The target was a thioesterase domain-containing protein from Endopterygota, the insects that undergo complete metamorphosis. The sequence used, which may represent a single domain of the protein, was: MASRGLELVKTAIEKTLKTKTWGSFLKNLEVLSADKGNCTAEFTVQEEQLNYGGSLHGGCTCSLVDSVSTYALMTHAKNPHPGVSVDLHVSFIKAALPGEVITIEAKTKKLGRTLAFLDVEIFKKKDGSLIARGSHTKFVGFD

The starting design was a minibinder of 91 residues: SGPRRRLRFEGKDVEYQLNDVYIDEDGDLIFDIDLWYDGEKYFVSLIYDPRTGDEEVNLQNYDPRVPPFVRRAARVILDRLLREYRREHGL

This is the structural model for those sequences.
């Protein structure tokens, strides 16, 4: 039986994909593990995610940082709310090319009463090289 | 994970399953459970602070339309799990 965190995150993705909202890139995302404030996923870079220069669009990288860090937060036992973004910062280190699989590793760095601090690293699955590094701050202090 | 258990509470049937028990980095006792009510499944974390005695119920599959009954049932389950935990650890 899949872990509760994995079931939770997969259900959230399925729900998003049934809407006509932002999130079609999630079709290429496979969540490998999700538990206790952490989430590891793989993403296959395909044609619809490319920038004009033929590599993974930086906007898609930002969307991956945003979504996978939120999935990590959702599995934290003390998380009261999925939250809203206050800050999203991404450093772009290396290009990812069509057909490459990238690994997204997100963790809850700190969960306070009102703010959640989330860290993300993205690697090429093939050789482990760093593609991007992100930080995401979310407001979670809803009543 | 433990066995799937039953609770009859306020005239309604609830099932739950204890999946994990641990002490987190803050020193809080955490019970992660699955809870079934009225055909729906809820992922619930039951949180106990041994320094203050504070109890919290946190639903991980956030939905503002979750029936208030689910939180009340979860609190009864927390009390049961705490009593069992104390018995098992001589507390």
């Amino acid at each position: 039986m899949a872990s509760r965190g994995l079931e939770l995150v997969k259900t959230a993705i399925e729900k998003t994909l049934k809407t006509k909202t932002w999130g079609s890139f999630l079709k290429n995302l496979e969540v490998l593990s999700a538990d206790k404030g952490n989430c590891t996923a793989e993403f296959t870079v395909q044609e619809e995610q490319l920038n004009y220069g033929g590599s993974l669009h930086g906007g898609c990288t930002c969307s991956l940082v945003d979504s996978v860090s939120t999935y990590a937060l959702m599995t934290h036992a003390k998380n009261p709310h999925p939250g809203v973004s206050v800050d999203l910062h991404v450093s772009f280190i290396k290009a990812a090319l069509p057909g490459e699989v990238i690994t997204i590793e997100a963790k809850t760095k700190k969960l306070g009463r009102t703010l959640a601090f989330l860290d993300v690293e993205i690697f090429k699955k093939k050789d482990g090289s760093l593609i991007a590094r992100g930080s995401h701050t979310k407001f979670v202090g809803f009543d | 994970s433990g066995p799937r258990r039953r609770l009859r509470f306020e005239g309604k049937d609830v099932e739950y399953q204890l999946n994990d028990v641990y002490i987190d980095e803050d020193g809080d006792l955490i019970f992660d459970i699955d809870l079934w009510y009225d055909g729906e499944k809820y992922f619930v974390s039951l949180i106990y602070d041994p320094r203050t005695g504070d109890e919290e119920v946190n639903l991980q599959n956030y939905d503002p339309r979750v029936p208030p009954f689910v939180r009340r049932a979860a609190r009864v389950i927390l009390d049961r799990l705490l009593r069992e935990y104390r018995r098992e650890h001589g507390l």

The site comprised a helix bearing target residues R4, E7, L8 and T11, a short stretch at D35 and K36, and a segment running from the helical L73, M74 and T75 into the loop from H76 to P82. All structures and binding outcomes described here were computed, and none was measured.

The binder initially met this surface with a set of strands and their adjoining loops. Its D24, D26 and D28 formed salt bridges with target K78, while its D20 and K41 paired with target K36 and E7, respectively. Binder F43 lay against the R4 helix, and binder Q60 and Y62 reached the segment leading to P82. Each variant carried one replacement and was compared with the parent sequence, meaning the best design up to that point.

The Y62→L variant ranked lower than the starting design. In the binder loop, the tyrosine had rested against target H81 and P82, whereas leucine kept P82, left H81 and touched A12 and M74. A branched aliphatic side chain may have been a poorer partner than a flat ring for the histidine and proline, and the parent was retained.

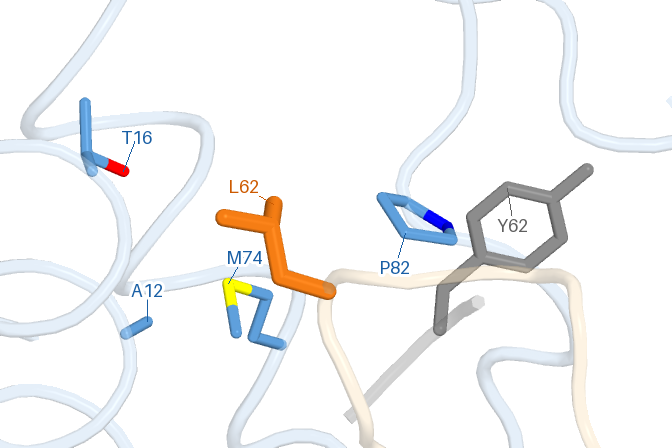
Y62→L near target A12, T16, M74 and P82, with the old binder laid onto the new pose; the old side chain is gray, the new one orange and the target's residues blue. Dashes in these pictures mark polar contacts in a single prediction; the text counts only contacts that most of the models share.

D24→S, on the second strand of the binder, was predicted to bind worse. The aspartate had formed a salt bridge with target K78, and the shorter, neutral serine made no lasting contact with the target. Binder D26 and D28 apparently could not make up for the missing charge, so D24 stayed.

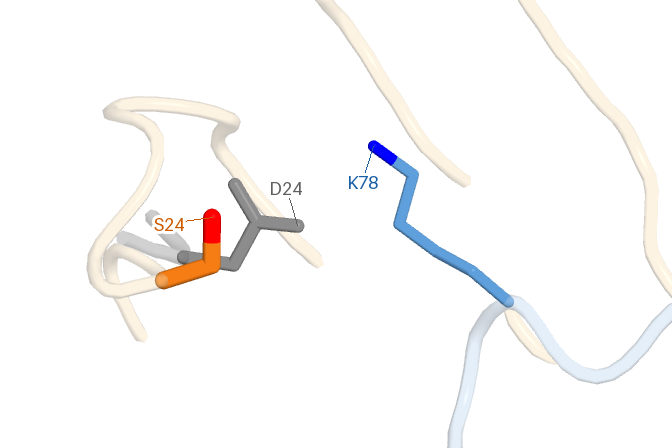
D24→S shown with target K78.

With D32→N, on the third strand, predicted binding was essentially unchanged. Both side chains lay against target R4, and the variant added a contact between binder N19 and R4 and a hydrogen bond from binder Q60 to the backbone of target M74. The charge at position 32 seemed dispensable despite the neighbouring arginine, but the replacement offered no advantage and was not adopted.

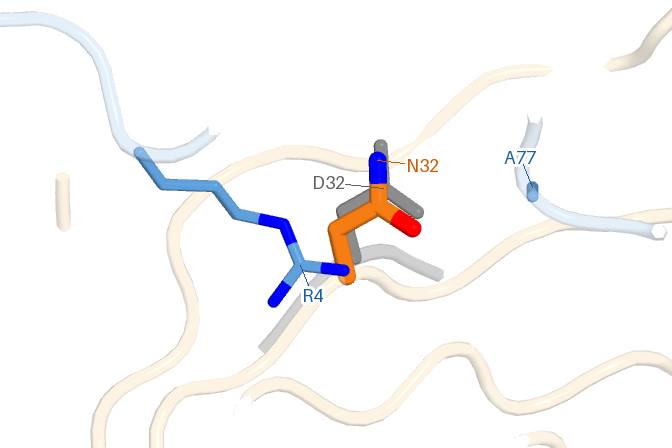
D32→N shown with target R4 and A77.

V66→I was expected to enhance affinity greatly. Neither residue at this binder loop position made a persistent contact with the target, and the differences appeared nearby. Binder Q60 exchanged its hydrogen bond to the backbone of target T75 for one to M74, while binder Y62 gained both packing against M74 and a hydrogen bond to its backbone. The extra methylene may have helped settle the loop in a shape that suited the target, although the contacts did not show how. This variant became the parent sequence.

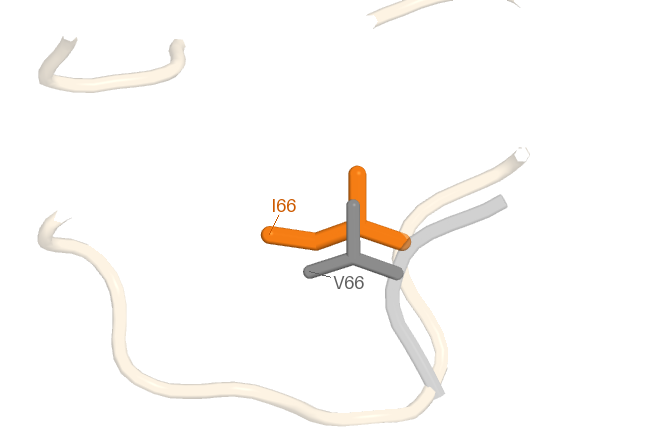
V66→I, with no target residue close enough to be drawn.

The predicted effect of Y62→F on the new parent was negative. The tyrosine here lay against target M74, P80, H81 and P82, and hydrogen-bonded to N79 and to the backbones of M74 and N79. Phenylalanine preserved the packing but none of these bonds, and the backbone hydrogen bond from binder V44 to target R4 also disappeared. Since the two residues differ only by a hydroxyl, that group probably helped anchor the ring, and the tyrosine was kept.

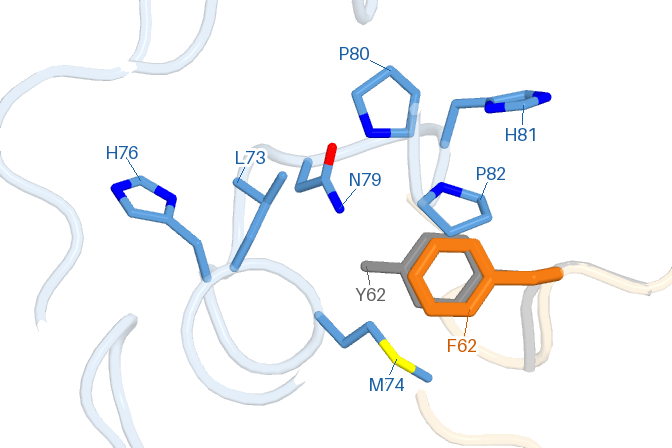
Y62→F beside target M74, N79, P80, H81 and P82.

Q60→A ranked far lower than the parent. The glutamine, in a binder loop, had linked two parts of the site by hydrogen-bonding to target R4 and to the backbones of M74 and H76. Alanine only grazed R4, L8 and M74. Binder Y62 also lost its hold on M74 and its bond to the N79 backbone, suggesting that the long amide side chain helped position its neighbour as well. The replacement was discarded.

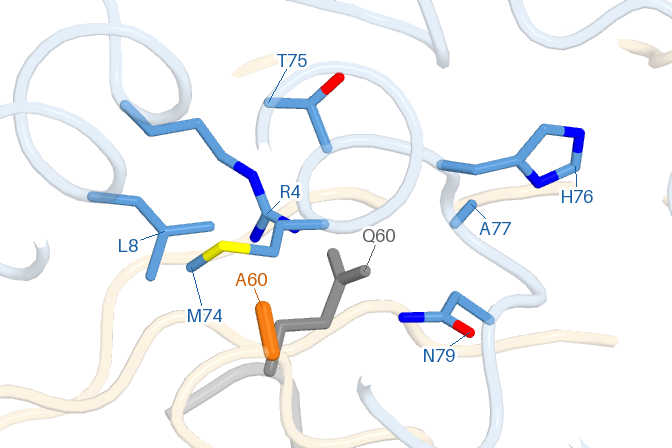
Q60→A shown with target R4, L8, M74 and H76.

For V44→Y, on the fourth strand, the prediction was a large reduction in affinity. The backbone hydrogen bond to target R4 survived, but binder Q60 and Y62 both lost their bonds to the M74 backbone, and Y62 no longer lay against that residue. Because position 44 engaged the target through its main chain, the bulkier side chain may have acted indirectly by disturbing the binder's own packing. Valine was retained.

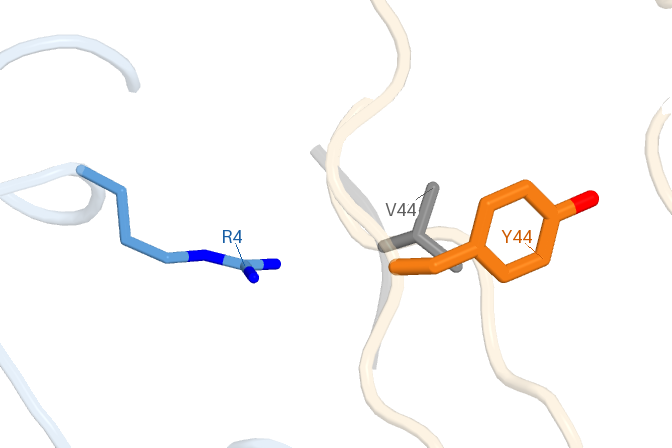
V44→Y shown with target R4.

The S45→A variant, altered one position further along that strand, was predicted to bind better. In the parent, the serine had hydrogen-bonded to target R4 and rested against A77, and alanine kept only the A77 contact. A hydroxyl must shed water to enter an interface, and its bond may not have repaid that cost, whereas a methyl group is a natural partner for another alanine. A45 joined I66 in the parent sequence.

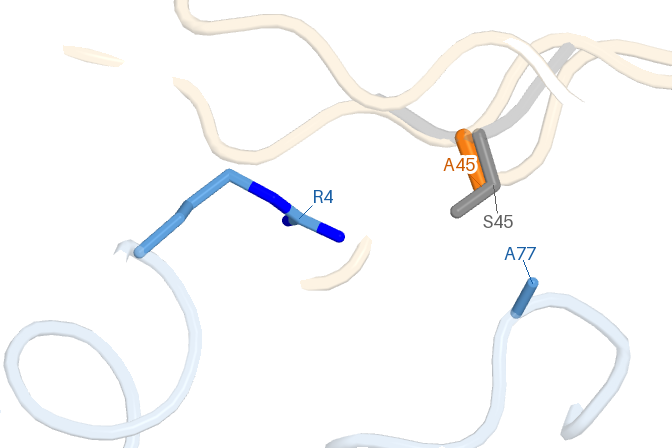
S45→A shown with target R4 and A77.

K41→P, also on the fourth strand, had a strongly negative predicted effect. The lysine's salt bridge with target E7 was lost, proline made no stable contact in its place, and binder Q60 and Y62 lost their bonds to the M74 backbone. Proline also lacks an amide hydrogen and fits poorly in most strands, so the loss of charge could not be separated from a possible distortion of the binder. The parent was left as it was.

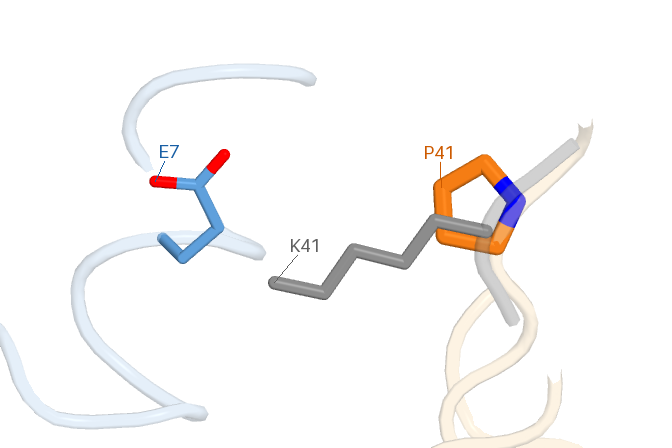
K41→P shown with target E7.

When Y62→F was tested again, now alongside A45, it ranked far lower than the parent. As before, the ring still met target M74, P80, H81 and P82 but made no hydrogen bonds to M74 or N79. No other contact was lost this time, which strengthened the case that the hydroxyl itself mattered. Y62 remained in place.

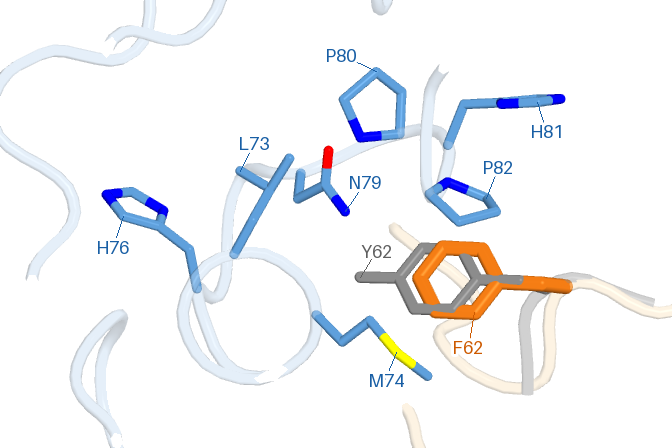
Y62→F in the A45 background, beside target M74, N79, P80, H81 and P82.

V44→I was expected to reduce affinity sharply. The valine only brushed target R4 in this parent, while isoleucine made a backbone hydrogen bond to it, and R4 also gained a contact with binder N19 and a salt bridge with binder D34. Across the site, however, binder N58 and Q60 lost their bonds to the backbones of target N79 and H76, respectively. As with tyrosine, a larger residue at position 44 seemed to unsettle the grip on the target's M74 to N79 segment, and it was not carried forward.

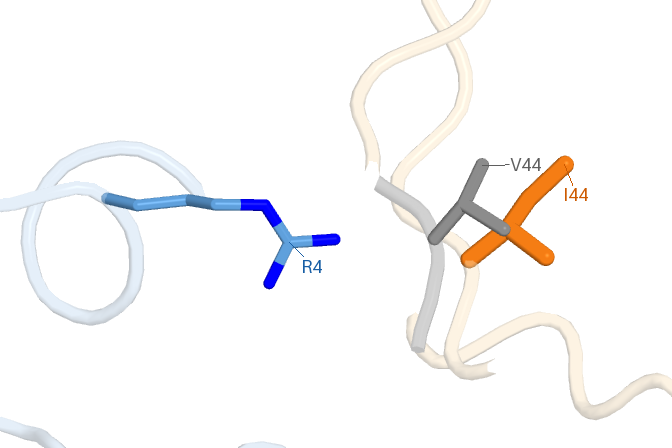
V44→I shown with target R4.

Q60→A, repeated in the A45 background, was predicted to bind much worse. Hydrogen bonds to target R4 and the backbones of M74 and H76 gave way to marginal contact with R4 and L8. Binder D32 also left R4, and binder Y62 again lost its bond to M74. Both backgrounds thus pointed to a need for the glutamine's reach and polar tip, and it was kept.

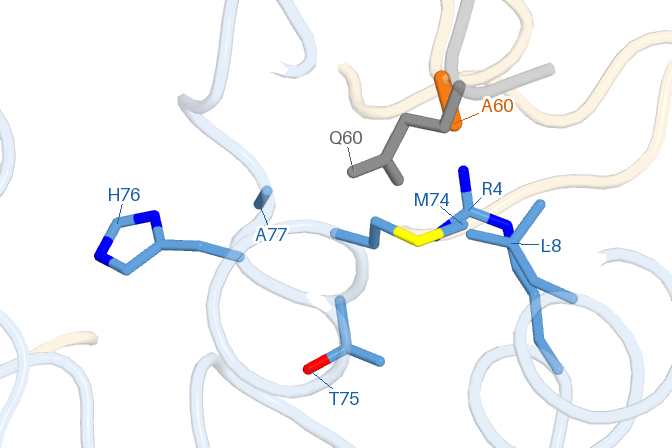
Q60→A in the A45 background, with target R4, L8, M74 and H76.

The K41→R variant ranked about level with the parent. Arginine lay against target E7 without reproducing the lysine's salt bridge, and binder Q60 gained a contact with target L8. Taken with the proline result, this suggested that a long, basic residue compatible with the strand was sufficient, whether or not it formed that particular bridge. The parent kept its lysine.

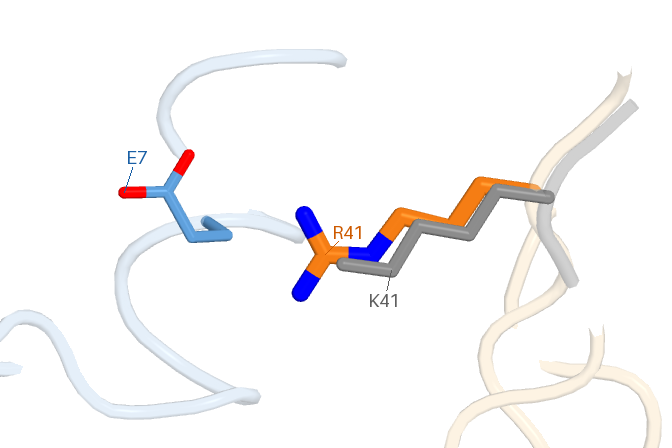
K41→R shown with target E7.

Applied to the current parent, Y62→L had a large negative effect on predicted binding. Leucine touched target A12, M74 and P82, as it had earlier, but gave up P80, H81 and all of the tyrosine's hydrogen bonds. The penalty exceeded that in the starting design, plausibly because the tyrosine now had more interactions to lose. The variant was set aside.

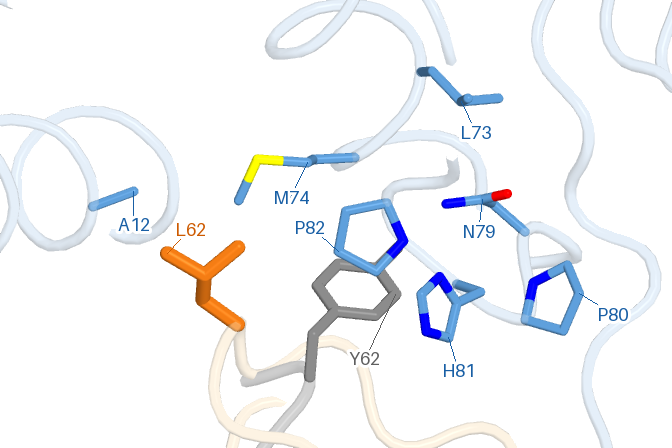
Y62→L in the I66/A45 background, with target A12, M74, P80, H81 and P82.

F43→K, on the fourth strand, ranked far below the parent. The phenylalanine had covered target R4, E7 and L8, and with lysine the complex could not be modelled reliably enough to assign contacts. Although lysine could in principle pair with E7, it would remove a broad nonpolar surface from L8 and bring a positive charge close to R4. Either might explain the result, and F43 was preserved.

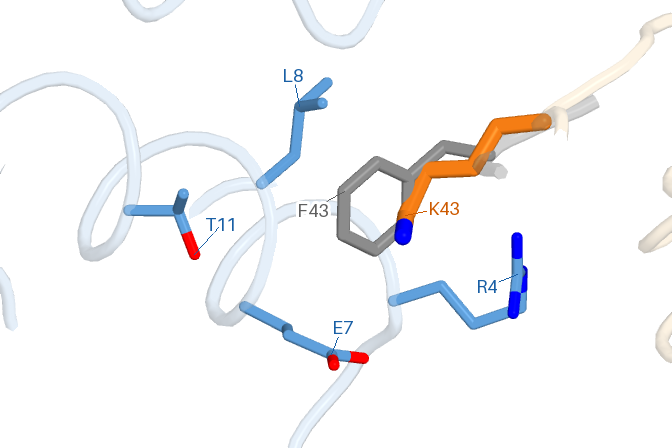
F43→K shown with target R4, E7, L8 and T11.

Y62→I was predicted to bind far worse. Isoleucine contacted only target A12, abandoning the tyrosine's packing and hydrogen bonds at M74 and along the loop from N79 to P82. Together with the leucine and phenylalanine variants, it indicated that hydrophobicity alone did not satisfy this position, and the parent again stood.

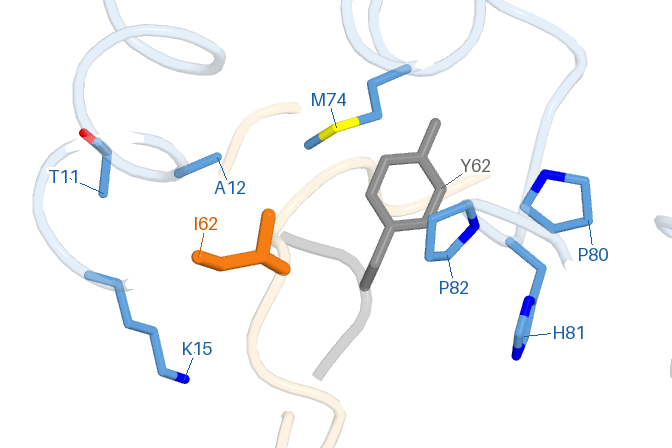
Y62→I shown with target A12, M74, P80, H81 and P82.

D34→I, on the third strand, was expected to enhance affinity. The aspartate had lain against target R4 but also close to the negatively charged E7. Isoleucine kept the R4 contact without that repulsion, and binder N19 also came into contact with R4. Removing the charge probably helped, as may the preference of isoleucine for strands and its fit against the aliphatic part of arginine. The replacement was carried forward.

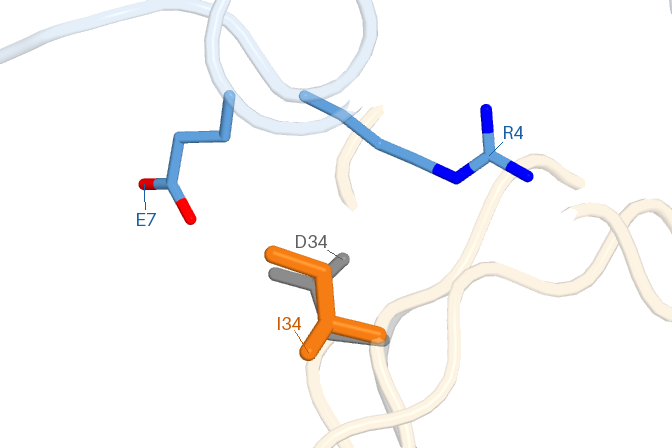
D34→I shown with target R4 and E7.

The best design overall was therefore D34→I/S45→A/V66→I, which ranked far higher than the starting design and had a confidently predicted interface. Its sequence was: SGPRRRLRFEGKDVEYQLNDVYIDEDGDLIFDIILWYDGEKYFVALIYDPRTGDEEVNLQNYDPRIPPFVRRAARVILDRLLREYRREHGL

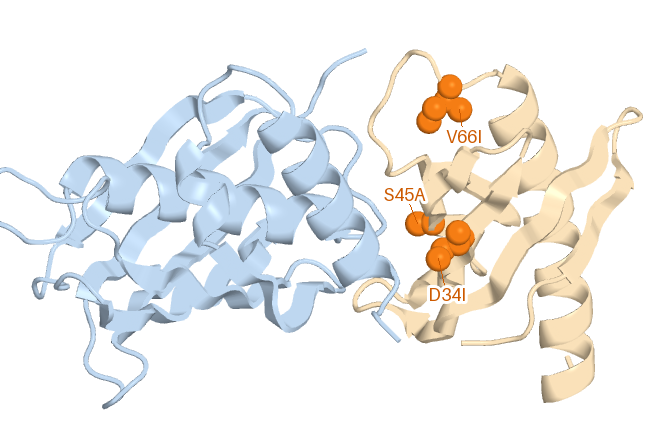
The whole final complex, with the target in pale blue, the binder in pale orange and the side chains that differ from the start as orange spheres.

Taken together, the predictions favored a binder that held both the target's R4 helix and its M74 to P82 segment. Binder F43 supplied an aromatic face for R4, E7 and L8, Q60 provided a long amide linking R4 to the backbone at M74 and H76, and Y62 needed both its ring and its hydroxyl. An acid at binder position 24 was preferred opposite target K78, and either lysine or arginine served at position 41 opposite E7. Nonpolar residues were favored at position 45, where alanine met target A77, and at position 34, where isoleucine met R4. Isoleucine was also preferred at position 66, away from direct contact. The changes to avoid were trimming Q60, substituting Y62 with a purely hydrophobic residue, enlarging V44, and placing proline at position 41, lysine at position 43 or an acid at position 34 beside target E7.